Substitutions in a nanobody against a DUF1877 protein

The target is a DUF1877 domain-containing protein from Actinomycetes.

Target sequence: MGVFHDYFRAPDAATAIAWAVGPGGDWREPSDTGLDDHGADWFEAKGLDVHLVVGQLVAFAEGVPFQVRRGEGPRLVWPDQEAWPYGEERPGQESPWESGLLVETMPEQWVATLAAVTDDHVPMLAAQWMEIPEVTFTDFTDAKSAVEQFRALARRTQAHGHNVFVRTIV

Starting nanobody, numbered sequentially along the chain: QVQLQESGGGLVQPGGSLRLSCAASGSIYLILLMGWYRQAPGKQRELVAAIRSSGSTKYADSVKGRFTISRDNAKNTVYLQMNSLKPEDTAVYYCTAKLLEDLRTYWGQGTQVTVSS

The two are predicted to dock like this:
């Protein structure tokens, strides 16, 4: 999956959608050029998808096995799931489901877990995270820096009373 | 590749209950929709119940009030609780999952449900 993942904090889903997709979720009429134009606090994390890759980091930080995460995982906030057909039908090509974009929110418990990672724990987490088959880091320093990036974003998210969102570009 | 495995089928008396389960495995980003179809001999396949990752559900009219669909998103598993079973419910039940990453519907191999005295 050759995808781009943009992690950012925002005060609510409506704002996250406006920043990540476009005003009112209009992916076909982009009036702004992205998260930077809105002054968002964000970073790009190639190959670090929220479900499998970040989910395993959170499990390591909690000291639990990762098979299927207990509790609520990331939630899709855009496109609107209620527009998806129940049957075998596929959405039309003009549907937001064919846009190549999606926006998800990270559970608050995951944010809390990442924010609580101590400096002493970072090297162990990076070492564990490097070993999963779903990701390839250039080296240990890159893995450690990524852990620190997620921790820092999580801490700023809590400080502002925000949520963490991820825009995936497929 | 994504694989779906049904379980829980079998033979049951009219008025009885069964619980079907279906686990999706493989490299999965997000399952938008999970559901159950059934096909009785000589009949067309029909949607029985479906559930979105949001929890929204749909049921065929013939099973409303008797069947309950649920899913565990963390386990990529869908369940069908089948109560007050009738001979007309006899069919092969197929699990389905529609994945975000390719927008395709994947099918299990089916599990037989037989309601007979």
């Amino acid at each position: 999956m050759g995808v781009f993942h943009d992690y950012f904090r925002a005060p609510d889903a409506a704002t996250a959608i406006a920043w990540a997709v476009g005003p009112g979720g209009d992916w076909r009429e982009p009036s702004d050029t992205g998260l930077d134009d809105h002054g968002a606090d964000w970073f790009e994390a190639k190959g670090l998808d929220v479900h499998l890759v970040v989910g395993q980091l959170v499990a390591f930080a909690e000291g639990v096995p990762f098979q299927v995460r207990r509790g609520e995982g990331p939630r899709l906030v855009w496109p609107d799931q209620e527009a998806w057909p129940y049957g075998e039908e596929r959405p039309g090509q003009e549907s937001p489901w064919e846009s190549g974009l999606l926006v998800e929110t990270m559970p608050e418990q995951w944010v809390a877990t990442l924010a609580a990672v101590t400096d002493d724990h970072v090297p162990m987490l990076a070492a564990q995270w490097m070993e999963i088959p779903e990701v390839t880091f250039t080296d240990f320093t890159d893995a450690k820096s990524a852990v620190e990036q997620f921790r820092a974003l999580a801490r700023r998210t809590q400080a502002h009373g925000h949520n963490v969102f991820v825009r995936t570009i497929v | 590749q994504v694989q779906l495995q049904e379980s829980g089928g079998g033979l049951v008396q009219p008025g009885g209950s069964l619980r079907l389960s279906c686990a999706a495995s493989g490299s999965i980003y997000l399952i938008l929709l999970m559901g159950w179809y059934r096909q009785a001999p000589g009949k067309q396949r029909e949607l029985v119940a479906a559930i979105r990752s949001s929890g929204s559900t749909k049921y065929a009219d013939s099973v409303k009030g008797r069947f309950t669909i649920s899913r565990d998103n963390a386990k990529n598993t869908v369940y069908l609780q089948m109560n007050s079973l009738k001979p007309e419910d006899t069919a092969v039940y197929y699990c389905t999952a529609k994945l975000l990453e390719d927008l395709r519907t994947y099918w299990g191999q089916g599990t037989q449900v037989t309601v007979s005295s």

All structures and binding effects here are computed rather than measured, and may be mistaken.

1. The first mutant carries L33Q in CDR1 and T57F in CDR2. The starting design has no reliable placement, so the old contacts are unknown. With these substitutions, predicted affinity rises greatly, and the mutant becomes the parent. Both new residues hydrogen-bond to target Y86, F57 through its own backbone, and Q33 also packs against it, probably anchoring that loop.

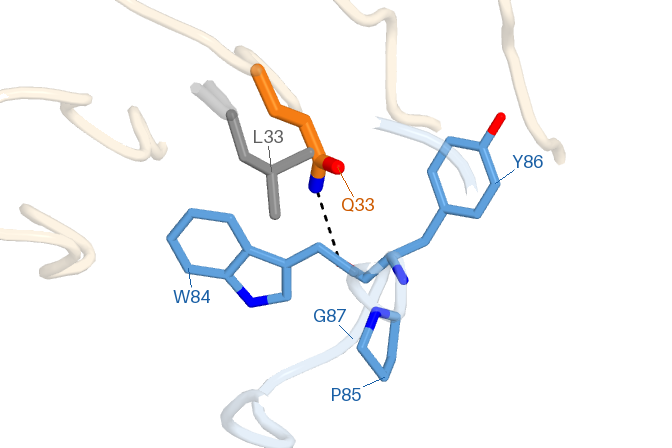
L33Q beside target W84 to G87, with the old side chain gray, the new one orange and the target blue. Throughout, dashed lines are the polar contacts of just the one model drawn; a bond that most other predictions lack is treated as absent in the text.

2. L32M, L100W and R104Q follow. L32 touches target Q81, W84 and W97, L100 touches W97 and L102, and R104 has no lasting partner. The set is predicted to benefit binding and is kept. M32 retains its neighbors and Q104 grazes target R90, while W100 adds target L101, T168 and V170. Its broad ring plausibly covers more of this largely nonpolar patch.

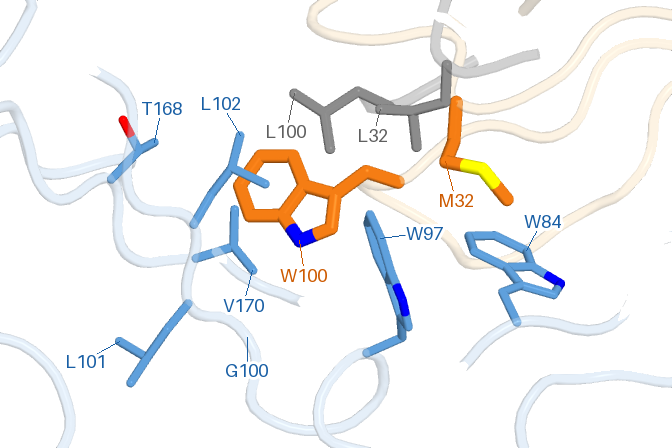
L100W and L32M near target W84, W97, L102 and V170.

3. Y29F, M32I, S53L and W100L come together. Y29 packs against target H5, D49, H51, L102 and T168 and hydrogen-bonds to E104 and T168; binder S53 bonds to target Q81. The predicted consequence for binding is a large loss, so the parent stays. F29 meets only target V3, L53 loses its bond, and I32 and L100 cover less. Missing hydroxyls and reduced packing may both contribute.

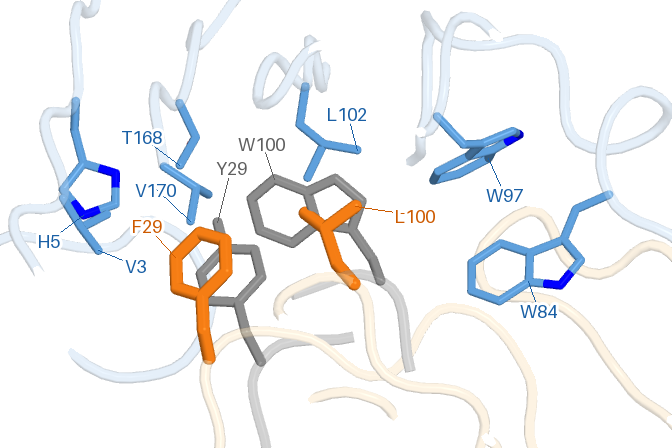
Y29F and W100L near target V3, H5, W97 and L102.

4. I28T, Y29L and L99E replace the same tyrosine, an unengaged isoleucine and a leucine that brushes target W84. The modelled hold is much looser, and the mutant is dropped. T28 reaches target D49, but L29 only skims the tyrosine's site, probably because it lacks both ring and hydroxyl.

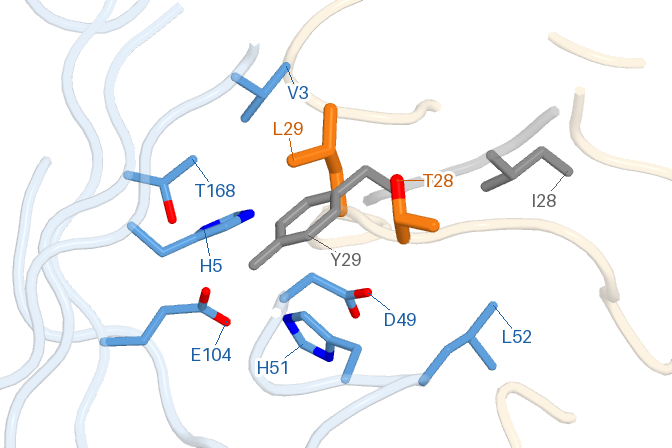
Y29L and I28T near target D49, H51, E104 and T168.

5. S54A, S56F, F57M and L103F alter a hydrogen-bond partner of target Q81, two residues lightly touching Y86, and a leucine against W84, W97 and E98. Predicted binding moves downward, and the parent remains. F56 meets target E82, and F103 exchanges target E98 for R90 and P91. A54 bonds through its backbone instead. These contacts do not clearly explain the decline.

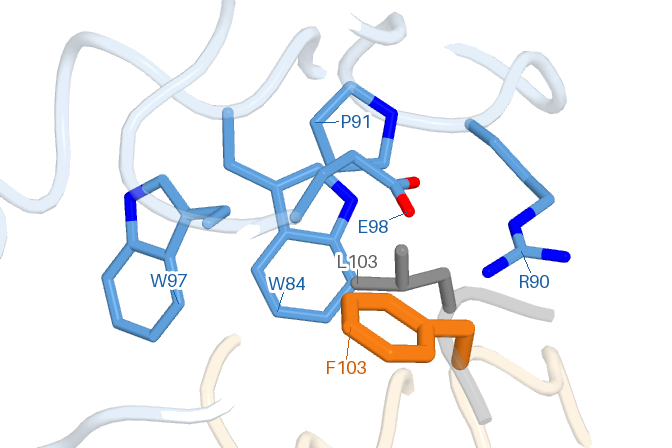
L103F among target W84, R90, P91, W97 and E98.

6. M32I, R52K, K98Q and D102S are next. R52 bonds to the target backbone at Q81 and W84 and forms a salt bridge with E82. K98 bonds to the target backbone from P85 to G87, and D102 grazes target R90. With this set, affinity is expected to rise, and the mutant becomes the parent. K52 keeps the backbone bonds without the bridge, Q98 bonds to target W84 and G87, I32 keeps methionine's partners, and S102 is free. The polar groups may fit the loop better, though no substitution is isolated.

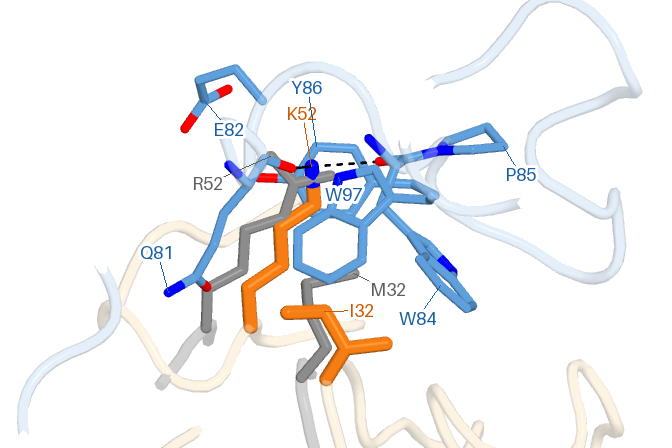
R52K and M32I near target Q81, E82, W84 and W97.

7. Y29M, I32L, S54G and W100F change both extensively packed aromatics and two neighbors of target Q81. They are predicted to be highly detrimental and are discarded. M29 loses tyrosine's hydrogen bonds, G54 keeps only its backbone bond, and L32 and F100 leave target Q81 and T168, respectively. These losses probably accumulate.

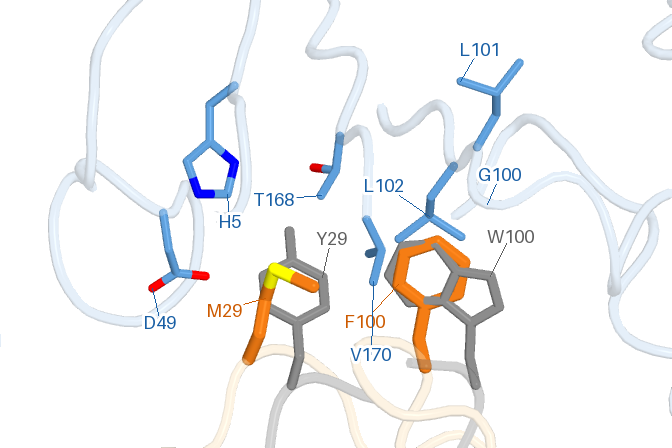
W100F and Y29M near target H5, L102, T168 and V170.

8. I28T and Y29L return with K52R, replacing a lysine packed against target Q81, W84 and Y86. The computed result is a loss of binding, leaving the parent unchanged. R52 regains the bridge to target E82, but L29 touches only target V3. The bridge apparently cannot offset the other changes.

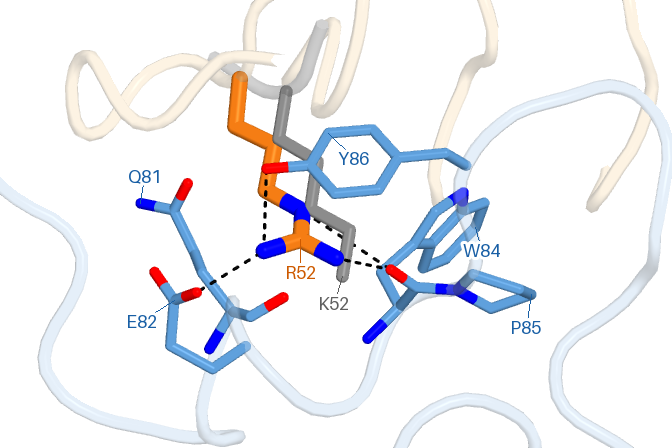
K52R beside target Q81, E82, W84 and Y86.

9. I28T and K52R now change the idle isoleucine and the same lysine while sparing Y29. The predicted hold is looser, and the parent stands. T28 meets target L52 and R52 bridges to target E82, yet Y29 loses target H5, D49 and H51. Either substitution may shift the tyrosine's seating.

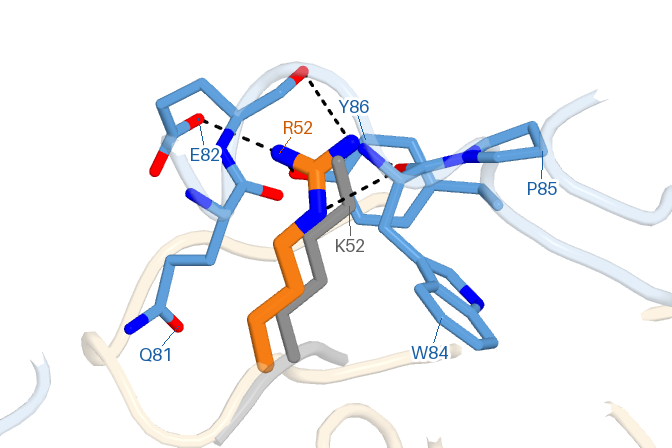
K52R with target Q81, E82 and W84 to Y86.

10. Q33Y, A50W, Q98N and T105N all face one target loop. Q33 bonds to its P85 backbone and Q98 to its W84 and G87, while A50 and T105 brush its Y86 and E88. Predicted binding falls steeply, and the set is dropped. No dependable placement remains, so crowding by the new rings and asparagine's shorter reach are only possible causes.

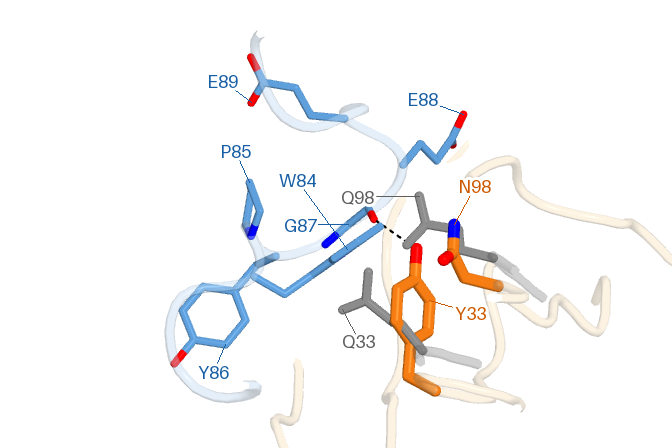
Q33Y and Q98N along target W84 to E89.

11. L30M, K52I, F57V and L99E replace residues touching target L102, Q81, Y86 and, faintly, W84, respectively. Should the binder carry them, its predicted affinity falls sharply, so the parent stays. M30 keeps its partner, but I52 cannot make lysine's side-chain hydrogen bonds, V57 loses its backbone bond, and E99 finds no partner. Weaker attachment around target Q81 to Y86 is a likely cause.

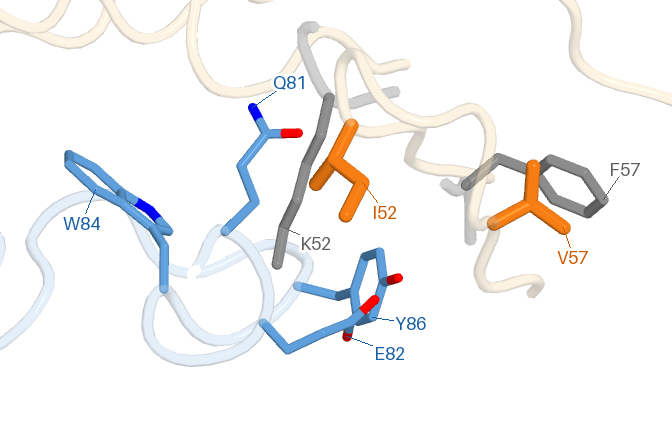
K52I and F57V near target Q81, E82, W84 and Y86.

12. I28T and Y29L appear alone, removing the tyrosine bonded to target E104 and T168. The pair is predicted to harm binding and is not kept. T28 touches target L52, while L29 makes no lasting contact. Losing tyrosine is the likelier cause, although I28T is never tested separately.

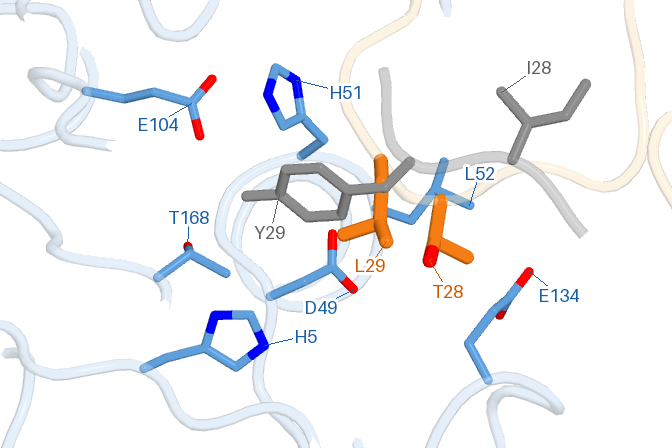
Y29L and I28T near target H51, L52, E104 and T168.

13. A50L and T105Y enlarge residues that graze target Y86 and E88. The expected consequence for binding is a large loss, and the parent is retained. Both new side chains pack against those neighbors, and Y105 bonds to the target G87 backbone, but binder I32 and S54 lose contacts with target Q81. Added bulk may lever the binder away there.

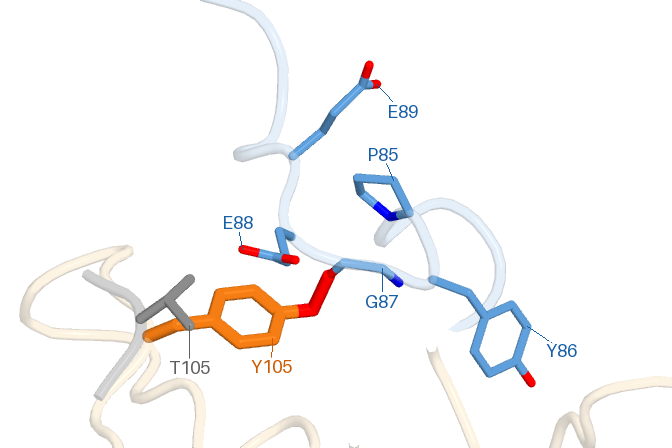
T105Y along target P85 to E89.

14. Y29F, I32V and W100L trim well-packed residues, and L103P replaces a leucine against target W84, R90 and E98. The modelled grip loosens, so none is adopted. F29 retains only target L102, L100 only W97 and L102, V32 leaves target Q81, and P103 scarcely reaches target R90. Tyrosine's hydroxyl and tryptophan's breadth again appear useful.

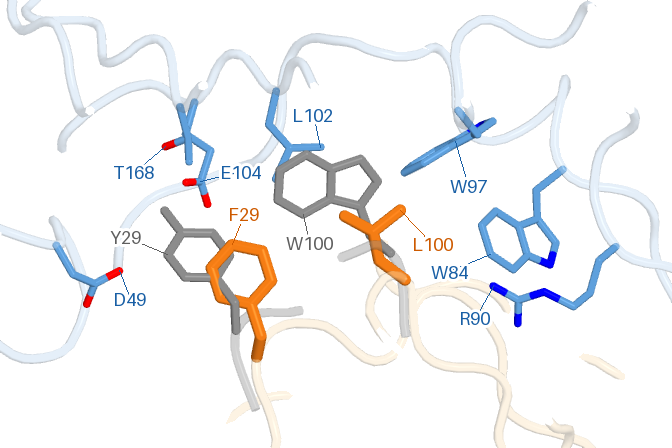
W100L and Y29F near target W97, L102, E104 and T168.

15. K52D, W100Y and L103F affect contacts with the target's Q81 and W84 backbone, L102 patch and R90. Predicted binding moves far downward, and the parent remains. The binder sits differently, with Y100 in the site Y29 held and F103 on the former W100 patch. Aspartate cannot donate lysine's hydrogen bonds and may be repelled by target E82, perhaps encouraging the shift.

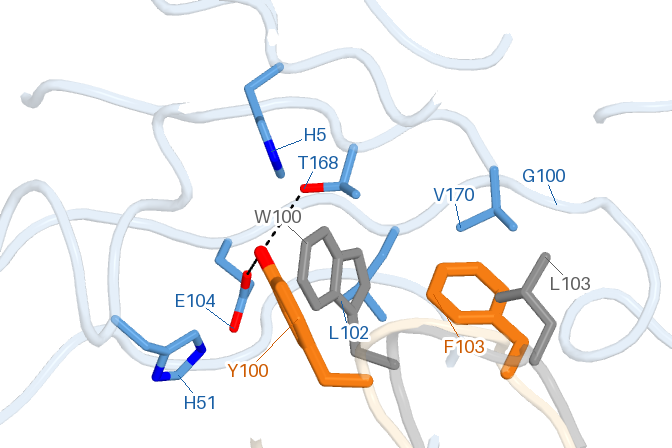
W100Y and L103F near target H5, L102 and E104, with the parent overlaid on the new pose.

16. K52G, K58T, E101N and L103R replace the backbone-binding lysine, a lysine against target Y86, a glutamate grazing V170 and the leucine beside R90. With them, affinity is expected to fall, and the parent is kept. T58 preserves its contact, N101 has none, and G52 hardly reaches target Q81. R103 pairs with target E98 but approaches the positive R90. Repulsion and lost hydrogen bonds may outweigh the new bridge.

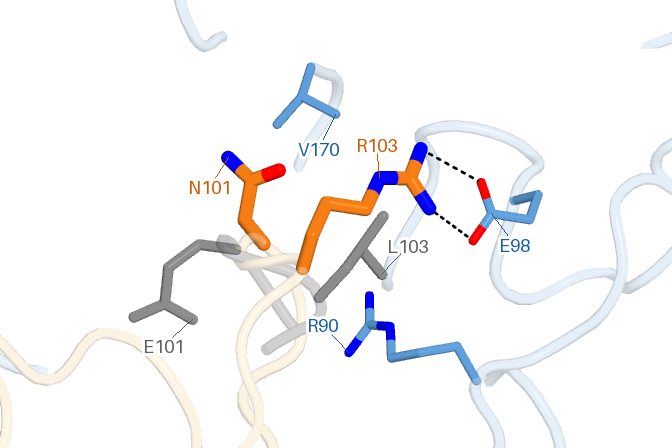
L103R and E101N near target R90, E98 and V170, with the parent overlaid on the new pose.

The best design is mutant 6, which carries L32I, L33Q, R52K, T57F, K98Q, L100W, D102S and R104Q relative to the start. It is predicted to bind far better, with moderate confidence in its interface.

Final sequence: QVQLQESGGGLVQPGGSLRLSCAASGSIYLIIQMGWYRQAPGKQRELVAAIKSSGSFKYADSVKGRFTISRDNAKNTVYLQMNSLKPEDTAVYYCTAQLWESLQTYWGQGTQVTVSS

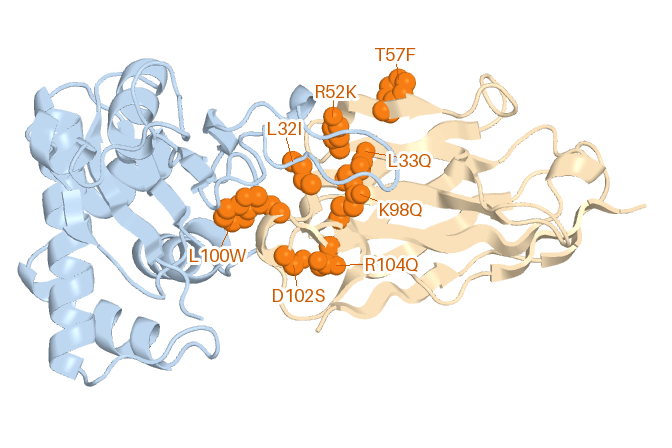
The final complex, with the target pale blue, the binder pale orange and side chains differing from the start as orange spheres.

The predictions favor two aromatic anchors on the binder: tyrosine at 29, hydrogen-bonded to target E104 and T168, and tryptophan at 100, spread over target W97, L101, L102 and V170. Aliphatic side chains at 32 and 103 pack against target W84. The target stretch from Q81 to G87 offers many backbone groups and suits polar partners, namely glutamine at 33 and 98, lysine at 52 and serine at 53 and 54.

The predictions disfavor replacing either anchor, adding bulk at 50 and 105, and removing the hydrogen-bond donor at 52. A new salt bridge does not assure a gain. Because the substitutions come in groups, each preference for a single position remains an inference.